# Fitting a helical minibinder to a Knr4/Smi1-like domain

The surface covered by this binder ran from a helical patch, where nonpolar side chains lay among acidic ones, across aspartate-rich loops and onto neighboring strands. It belonged to a Knr4/Smi1-like domain-containing protein from Gordonia.

Target sequence: MPKHTIDDLIALIPPPAARPATVDWAQTEQRLGFRPPTDYKALADTYGPGVFCDDFLVWTGLPWPDAPIEEAGSRAVAELDPLLEDPSIVTWARDDGTDTAVDLAGGAFFGWGRSTDGDSGYWHLTGDDPDEWPVLVTDGVMVCDHHSGGLVSYLYDFWTGGFPNRQVFAGREAPERLTFEQVVVGS

Starting minibinder, 66 residues: MKEKYTFEEMLKAIREDYEYLSSLIDAVAASGPGSEHLVSVLEKIKINSIEKDIFKYEFYKPYQEQ

In silico complex, binder last:
Amino acid sequence: MPKHTIDDLIALIPPPAARPATVDWAQTEQRLGFRPPTDYKALADTYGPGVFCDDFLVWTGLPWPDAPIEEAGSRAVAELDPLLEDPSIVTWARDDGTDTAVDLAGGAFFGWGRSTDGDSGYWHLTGDDPDEWPVLVTDGVMVCDHHSGGLVSYLYDFWTGGFPNRQVFAGREAPERLTFEQVVVGS
Amino acid sequence: MKEKYTFEEMLKAIREDYEYLSSLIDAVAASGPGSEHLVSVLEKIKINSIEKDIFKYEFYKPYQEQ
């Protein structure tokens, strides 16, 4: 179970007044080839396409500007290649406060979004229960953060200080007002 | 409230990343036999760095051209 819920995130960052179209999750899951985590589905259904706090965007199953989620998420996996080849090339941070490299063997990876600096966020598909998949966020160059609580918990901890040793956006101050900017995209 | 990211800022970042990583790769390659693995990893890191610079420009582009 994630440490934080979609309701926790909604209380922190209000969703847009104009709600997005409902995602056809049956069709989306067929295109993805897997069932995404429950917290991600809730986030996507609540917020739709847009930018959290000028920090993160999350692929939502609705078209992001020029590609469906299965294309965007699959393309992002190539950015992991240097880490998969040599995990020691980057500085690690884990949400438990440790800094040892994560064992990336086994399972697959899929991108859920990007930071506004172009870092990429992933799930590590470690088993049959998507709600247990950890999150990775990395610049693909120097740092990688690993969070065991899933996407909503990662984002909540990002803005509330629950992951203090994180390396992605290290030193970036949370804005005084946490907002979501809706992006309207064509299908 | 967020600063815009201009095309010129993107080009500067790309040039700096390319020059730095190319110089590092050359130095590693010159270190002798057995460097091929690290060169391969660094070439992929160079691509990632440049793609990250481009993404930042394209993300902020609507805020500059509207």
């Amino acid at each position: 179970m994630p440490k934080h819920t979609i309701d926790d995130l909604i209380a922190l960052i209000p969703p847009p007044a104009a709600r997005p179209a409902t995602v056809d999750w049956a069709q989306t899951e067929q295109r993805l080839g897997f069932r995404p985590p429950t917290d991600y589905k809730a986030l996507a259904d609540t917020y739709g396409p847009g930018v959290f706090c000028d920090d993160f965007l999350v692929w939502t199953g609705l078209p992001w500007p020029d590609a469906p989620i299965e294309e965007a998420g699959s393309r992002a996996v190539a950015e992991l290649d240097p880490l998969l080849e040599d995990p020691s090339i980057v500085t690690w941070a884990r949400d438990d406060g440790t800094d040892t490299a994560v064992d990336l063997a086994g399972g697959a990876f899929f991108g859920w979004g990007r930071s506004t600096d172009g870092d990429s966020g992933y799930w590590h598909l470690t088993g049959d229960d998507p709600d247990e998949w950890p999150v990775l966020v990395t610049d693909g160059v120097m740092v990688c953060d690993h969070h065991s609580g899933g996407l909503v918990s990662y984002l909540y901890d990002f803005w509330t200080g629950g992951f203090p040793n994180r390396q992605v956006f290290a030193g970036r101050e949370a804005p005084e007002r946490l907002t979501f900017e809706q992006v309207v995209v064509g299908s | 409230m967020k600063e815009k990211y201009t095309f010129e800022e993107m080009l500067k970042a790309i040039r700096e990343d390319y020059e730095y990583l190319s110089s590092l790769i050359d130095a590693v390659a010159a270190s002798g036999p057995g460097s091929e693995h690290l060169v391969s990893v660094l070439e992929k890191i160079k691509i990632n760095s440049i793609e990250k610079d481009i993404f930042k420009y394209e993300f902020y582009k609507p805020y500059q051209e509207q």

All structures and binding outcomes described here were computed, and none was measured.

The binder's second helix supplied most of the starting interface. Its Val41 and Ile45 rested against target Pro82 and Ile89, Asn48 hydrogen-bonded to the target backbone, and Lys44, Lys52 and Lys56 paired with target Glu85, Asp119 and Asp117, respectively. Farther along, binder Phe55 and Phe59 lay around target Thr116. Each mutant was made from, and compared with, the working design, meaning the best sequence up to that point.

## The face of the second helix

With Val41Leu, predicted binding went down. Binder Val41 had touched target Pro82, Glu85 and Ile89, whereas leucine lost Ile89. The longer side chain thus covered less of the patch, suggesting that compact valine fitted it better. The replacement was discarded.

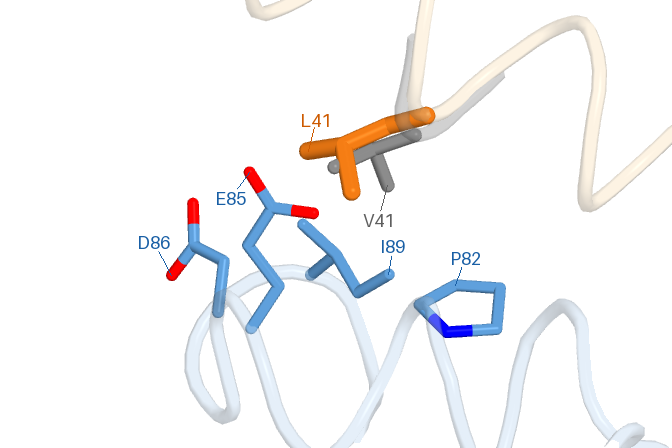
Val41Leu beside target Pro82, Glu85 and Ile89, with the old side chain gray, the new one orange and target residues blue. The close-ups each come from a single predicted structure, whose polar contacts are dashed; the text goes by what most predictions agree on, which may be fewer bonds.

The mutant combining Ser40Glu, Phe55Trp and Phe59Leu was predicted to bind less strongly than the working design. Tryptophan kept the contacts of binder Phe55 and added target Leu57 and Ser115, but Leu59 gave up target Val51 and Leu57, retaining only Thr116. Binder position 40 lost a glancing contact with target Glu85. A larger ring at 55 may have failed to compensate for the ring removed at 59, and the set was dropped.

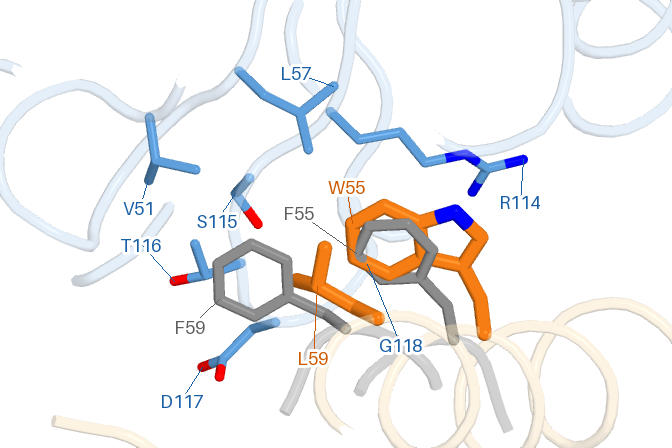
Phe55Trp and Phe59Leu near target Val51, Leu57, Arg114 and Thr116.

The Lys52Arg mutant was a weaker predicted binder than the working design. Binder Lys52 had lain against target Asp117 and Gly118 and formed a salt bridge with Asp119; with arginine, the binder could not be placed reliably. Since both residues are positive, this loop probably favored lysine's small ammonium group over a broad guanidinium. Lysine stayed.

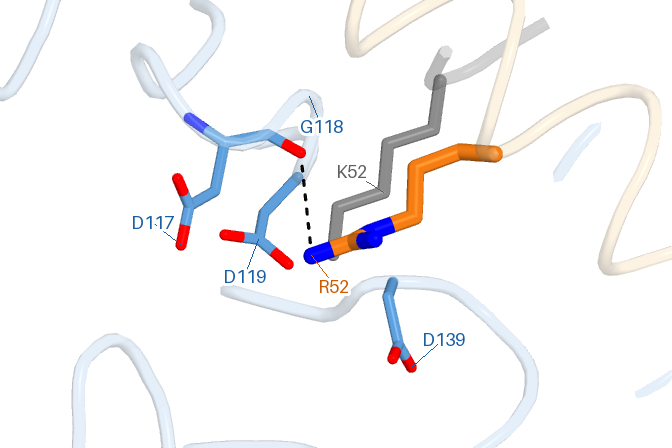
Lys52Arg beside target Asp117, Gly118, Asp119 and Asp139.

Bearing Thr6Ser, Glu51Leu, Lys52Met and Gln64Asp, the binder was expected to bind far less strongly. Its position on the target became uncertain. Binder Thr6 and Gln64 had made no lasting contact, and removing Glu51 might have eased repulsion from target Glu79. Uncharged methionine, however, could not preserve the salt bridge to target Asp119, a plausible but unisolated cause. None was kept.

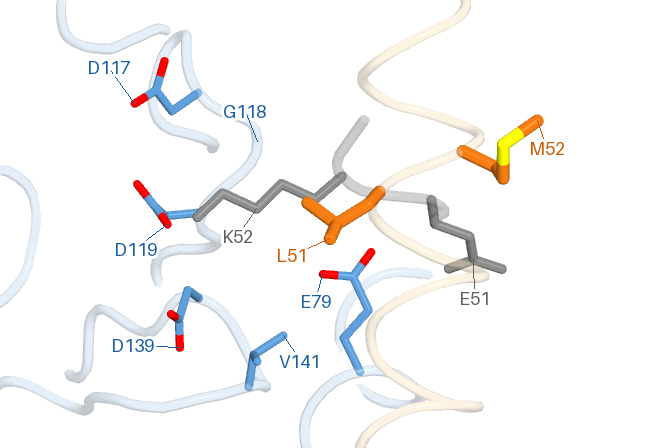
Lys52Met and Glu51Leu, overlaid on the earlier pose, near target Glu79, Asp117 and Asp119.

With Asn48Tyr, computed binding fell sharply. Binder Asn48 had hydrogen-bonded to the backbone of target Glu79 and Gly140, and the mutant gave no dependable arrangement. Such bonds require a polar group at the proper distance and angle, which a bulky phenol was unlikely to reproduce. Asparagine was retained.

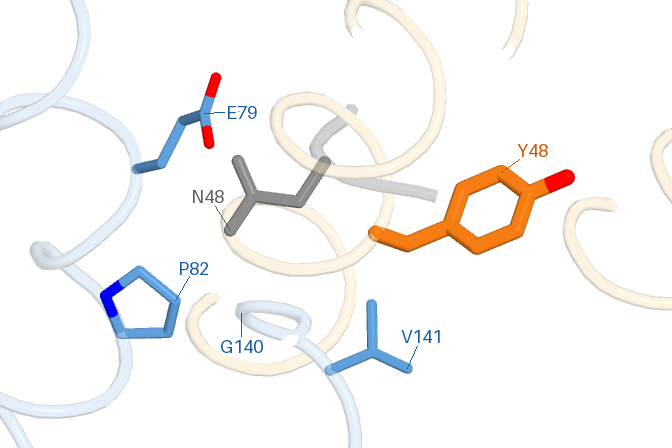
Asn48Tyr, overlaid on the earlier pose, near target Glu79 and Gly140.

When Lys2Arg, Lys44Val and Phe55Ile were assessed together, the mutant was predicted to bind far less strongly. Binder Lys2 and Lys44 had formed salt bridges with target Asp54 and Glu85, while Phe55 had covered target Arg114, Thr116 and Gly118. Losing the charge at 44 or the flat ring at 55 could have mattered, but the complex was too uncertain to tell. The set was rejected.

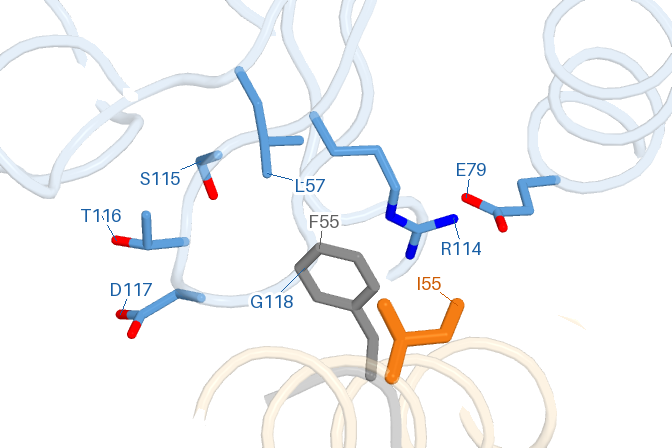
Phe55Ile, overlaid on the earlier pose, near target Arg114, Thr116 and Gly118.

The mutant with Val41Ile, Lys52Arg, Glu58Leu and Tyr60Phe was a much weaker binder in the model. It had no well-defined placement and was set aside. Binder Val41 had sat on the helical patch, Glu58 had lacked stable contacts, and Tyr60 had only grazed target Asp54 and Thr116. Lys52Arg, already unfavorable alone, probably contributed, although the larger loss suggested that other replacements did too.

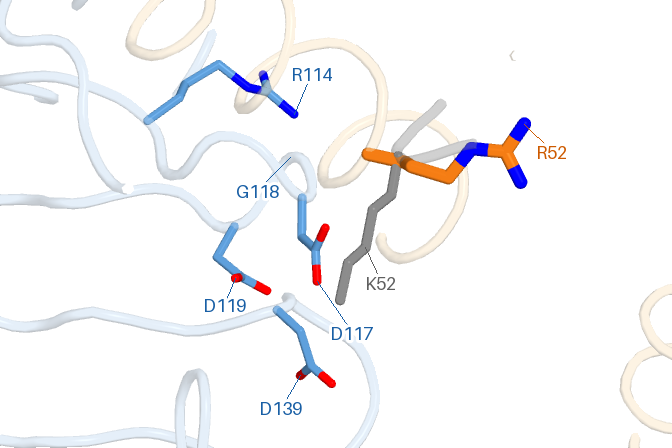
Lys52Arg, overlaid on the earlier pose, near target Asp117, Asp119 and Asp139.

Carrying Ala13Phe, Ile45Phe, Ser49Arg and Phe55Lys, the binder had about the same predicted strength as the working design. It docked differently, however. Binder residue 45 left target Pro82, Ile89 and Val141 for the Arg114 to Gly118 region, where Phe55 had been, and Lys55 made no steady contact. Binder Arg49 formed a salt bridge with target Glu79 and hydrogen bonds with Ser120 and the Gly118 backbone, but approached the positive Arg114. Binder Phe13 brushed target Ala78. A similar outcome thus concealed another interface, and the starting sequence remained the working design.

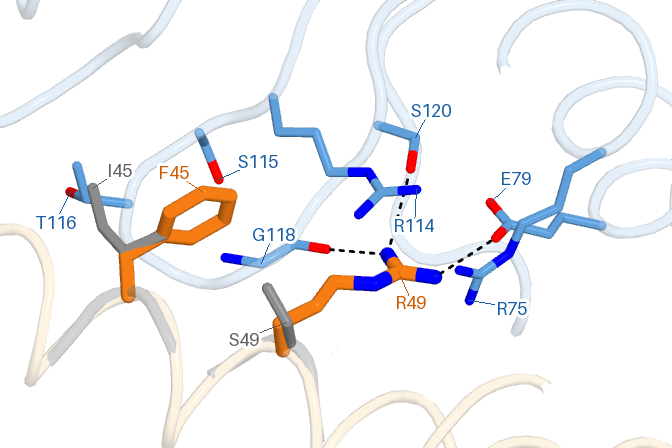
Ile45Phe and Ser49Arg near target Glu79, Arg114, Gly118 and Ser120, with the old binder overlaid on the new pose.

## The rim and the supporting helix

With Lys2Arg, Leu38Tyr and Tyr63Asp, predicted binding dropped steeply. No trustworthy complex emerged, and the mutant was abandoned. Binder Leu38 and Tyr63 had only skimmed target Ile89 and Glu181, respectively. Aspartate might have repelled that glutamate, or tyrosine crowded the helical patch, but neither effect was tested separately.

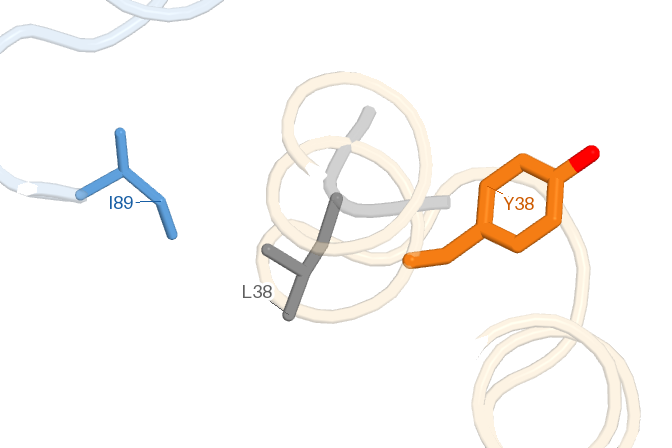
Leu38Tyr, overlaid on the earlier pose, beside target Ile89.

The mutant combining Lys2Arg, Ser49Ala, Phe55Tyr and Tyr63Trp was computed to bind more strongly than the working design. Marginal contacts became firmer ones, with binder Ala49 against target Val141 and Trp63 against target Glu181. Binder Tyr55 kept the old ring's contacts and added target Asp117. Binder residue 2 switched its salt bridge from target Asp54 to Asp55, near the like-charged Arg172. Alanine suits both a helix and a nonpolar neighbor, and tryptophan offers a broad surface, so better packing was a reasonable explanation for the joint gain. All four entered the working design.

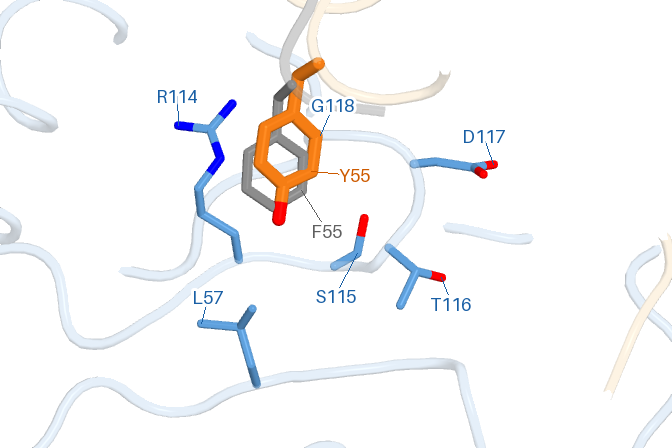
Phe55Tyr beside target Arg114, Thr116, Asp117 and Gly118.

The Asp17Ala mutant was a far weaker predicted binder than this new working design. Binder Asp17, in the first helix, had made no persistent target contact, yet the mutant could not be docked with confidence. The contacts did not explain the loss; a role in the binder's own fold was one possibility. Aspartate stayed.

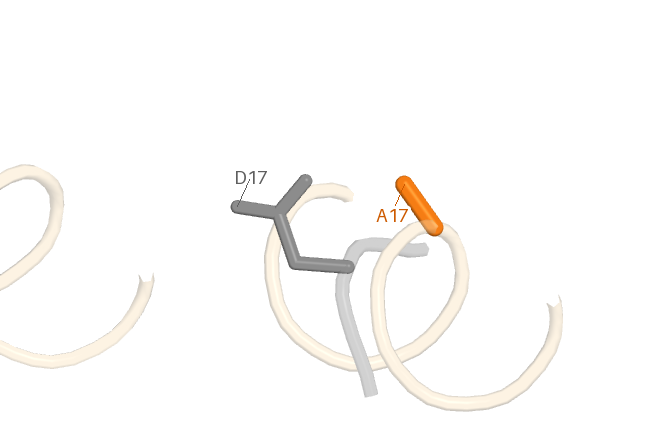
Asp17Ala, overlaid on the earlier pose, with no target residue close enough to draw.

Bearing Gln64Asn, the binder was expected to hold the target less strongly. Neither side chain engaged the target steadily, although the binder shifted. Asparagine's lower preference for helices might have contributed, but no direct contact accounted for the result, and glutamine was kept.

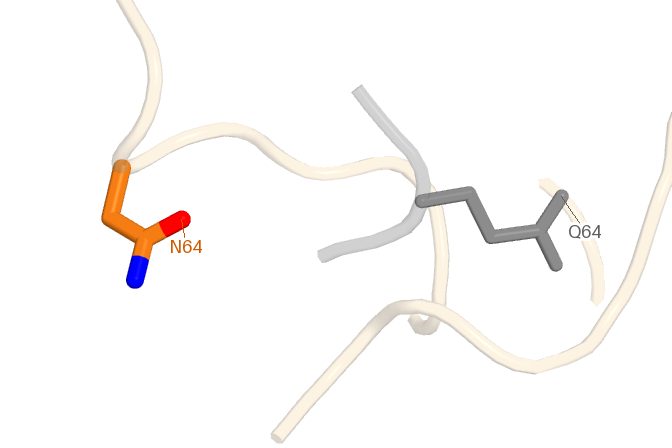
Gln64Asn, with the old binder overlaid on the new pose and no target residue within drawing range.

## The helical patch and the acidic loops

With Leu38Val, Val41Ile, Lys44Arg and Lys52Arg, modelled binding went down greatly. Binder Val41 had contacted target Pro82, Glu85 and Ile89, and the lysines had paired with target Glu85 and Asp119; the mutant's contacts could not be assigned reliably. Every replacement preserved chemical class, so shape probably mattered, with Lys52Arg again a suspect. None was carried forward.

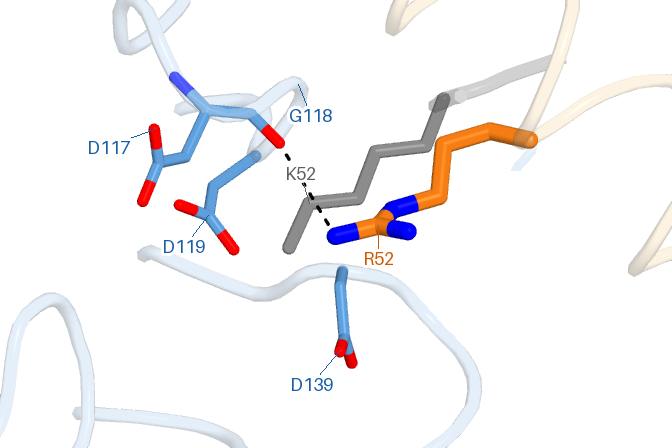
Lys52Arg among target Asp117, Gly118, Asp119 and Asp139.

Assessed together, Phe7Tyr, Ile45Leu and Pro62Ala gave a mutant predicted to bind more strongly than the working design. Binder Leu45 kept target Pro82, Ile89 and Val141 as partners, and Tyr7 remained outside the interface. Binder Ala62 lightly touched target Trp64 and Pro65, Phe59 gained packing against both, and binder Arg2 gained a salt bridge with target Glu181. Proline interrupts helical hydrogen bonding, so its removal may have let the helix end settle onto the target, though its share of the gain was not isolated. All three were adopted.

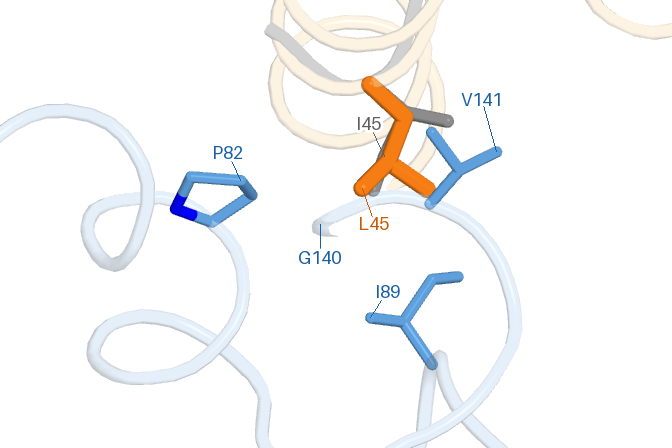
Ile45Leu beside target Pro82, Ile89 and Val141.

The mutant with Val41Leu, Tyr55Asp, Ala62Gly and Gln66Arg was a weaker binder by prediction. It took up another position, moving binder residue 41 from the helical patch to target Val51 and Asp54. Binder residue 55 lost target Arg114 and Gly118, residue 62 left target Trp64 and Pro65, and residue 66 lost target Val183. Val41Leu had been unfavorable alone; an aspartate beside the acidic loop and a helix-loosening glycine may have added to the cost. The set was discarded.

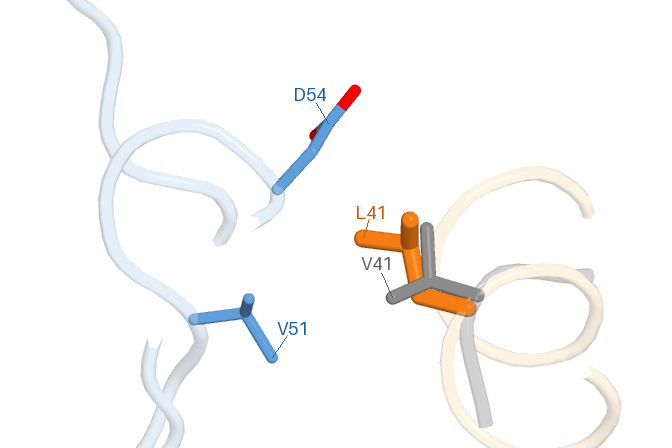
Val41Leu near target Val51 and Asp54, with the old binder overlaid on the new pose.

Bearing Tyr60Lys, the binder was predicted to bind the target more strongly. Tyrosine had leaned on target Thr116, whereas lysine formed a salt bridge with target Asp117. Elsewhere, binder Glu3 gained a backbone hydrogen bond to target Asp54, and binder Trp63 exchanged target Asp54 for Val183. This single replacement suggested that a flexible positive side chain suited the edge of the acidic loop better than a ring did. It joined the working design.

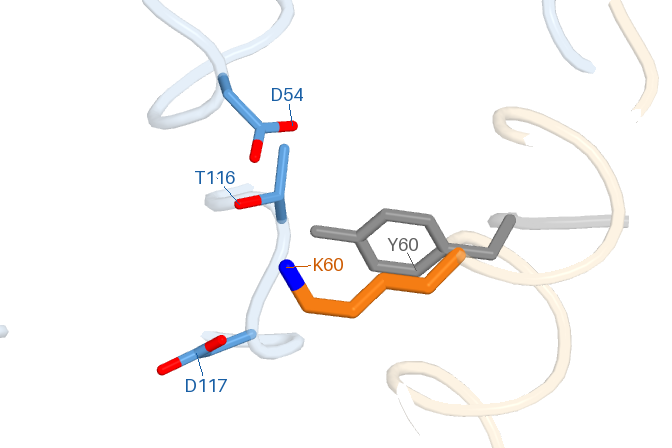
Tyr60Lys near target Asp54, Thr116 and Asp117.

With Leu45Tyr, Asn48Ser, Lys52Tyr and Lys60His, computed binding fell far below that of the working design. No credible placement was found. The replacements enlarged binder residue 45 at target Pro82, Ile89 and Val141, shortened the side chain that had reached the target backbone, and removed the lysines paired with target Asp119 and Asp117. Histidine, mostly uncharged at neutral pH, was an unlikely substitute for lysine. Any of these could have contributed, and none was retained.

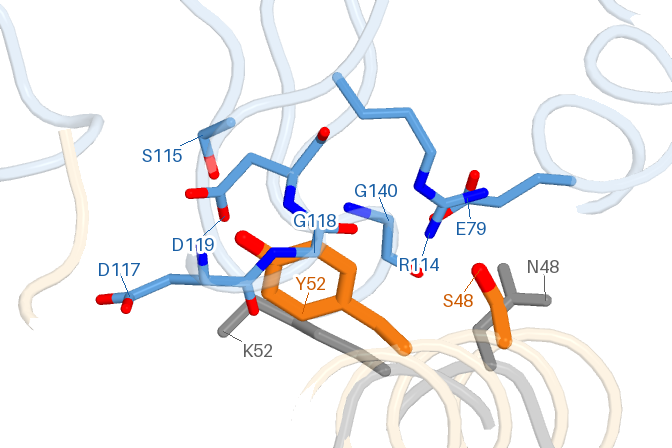
Lys52Tyr and Asn48Ser, overlaid on the earlier pose, near target Glu79, Asp117, Asp119 and Gly140.

## The interface as a whole

The best design carried Lys2Arg, Phe7Tyr, Ile45Leu, Ser49Ala, Phe55Tyr, Tyr60Lys, Pro62Ala and Tyr63Trp. It was predicted to bind far better than the starting design, through a confidently modelled interface.

Final sequence: MREKYTYEEMLKAIREDYEYLSSLIDAVAASGPGSEHLVSVLEKLKINAIEKDIYKYEFKKAWQEQ

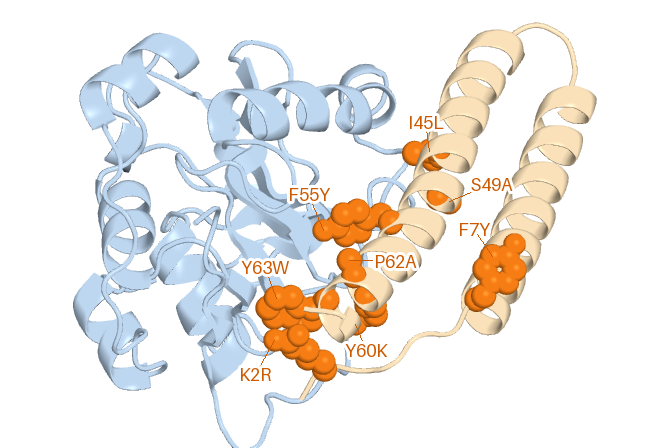
The whole final complex, with the target pale blue, the binder pale orange and side chains that differ from the start as orange spheres.

The predictions favored a helix whose chemistry followed the target's surface. At one end, aliphatic binder residues Val41, Leu45 and Ala49 covered target Pro82, Ile89 and Val141, with Lys44 alongside for target Glu85. In the middle, the amide of binder Asn48 reached the backbone of target Glu79 and Gly140, and lysines at binder positions 52, 56 and 60 met target Asp119 and Asp117. Toward the other end, aromatic rings were favored, though only tested in combinations: binder Tyr55 on target Arg114 and Gly118, Phe59 on target Leu57, Trp64 and Thr116, and Trp63 on target Val51, Trp64, Glu181 and Val183.

Single replacements argued against leucine at binder position 41, tyrosine at 48 and even arginine at 52. Combined mutants argued more tentatively against acidic residues at 55 and 63 and helix breakers at 62. The predictions also favored keeping binder Asp17 and Gln64, even though neither made steady contact with the target.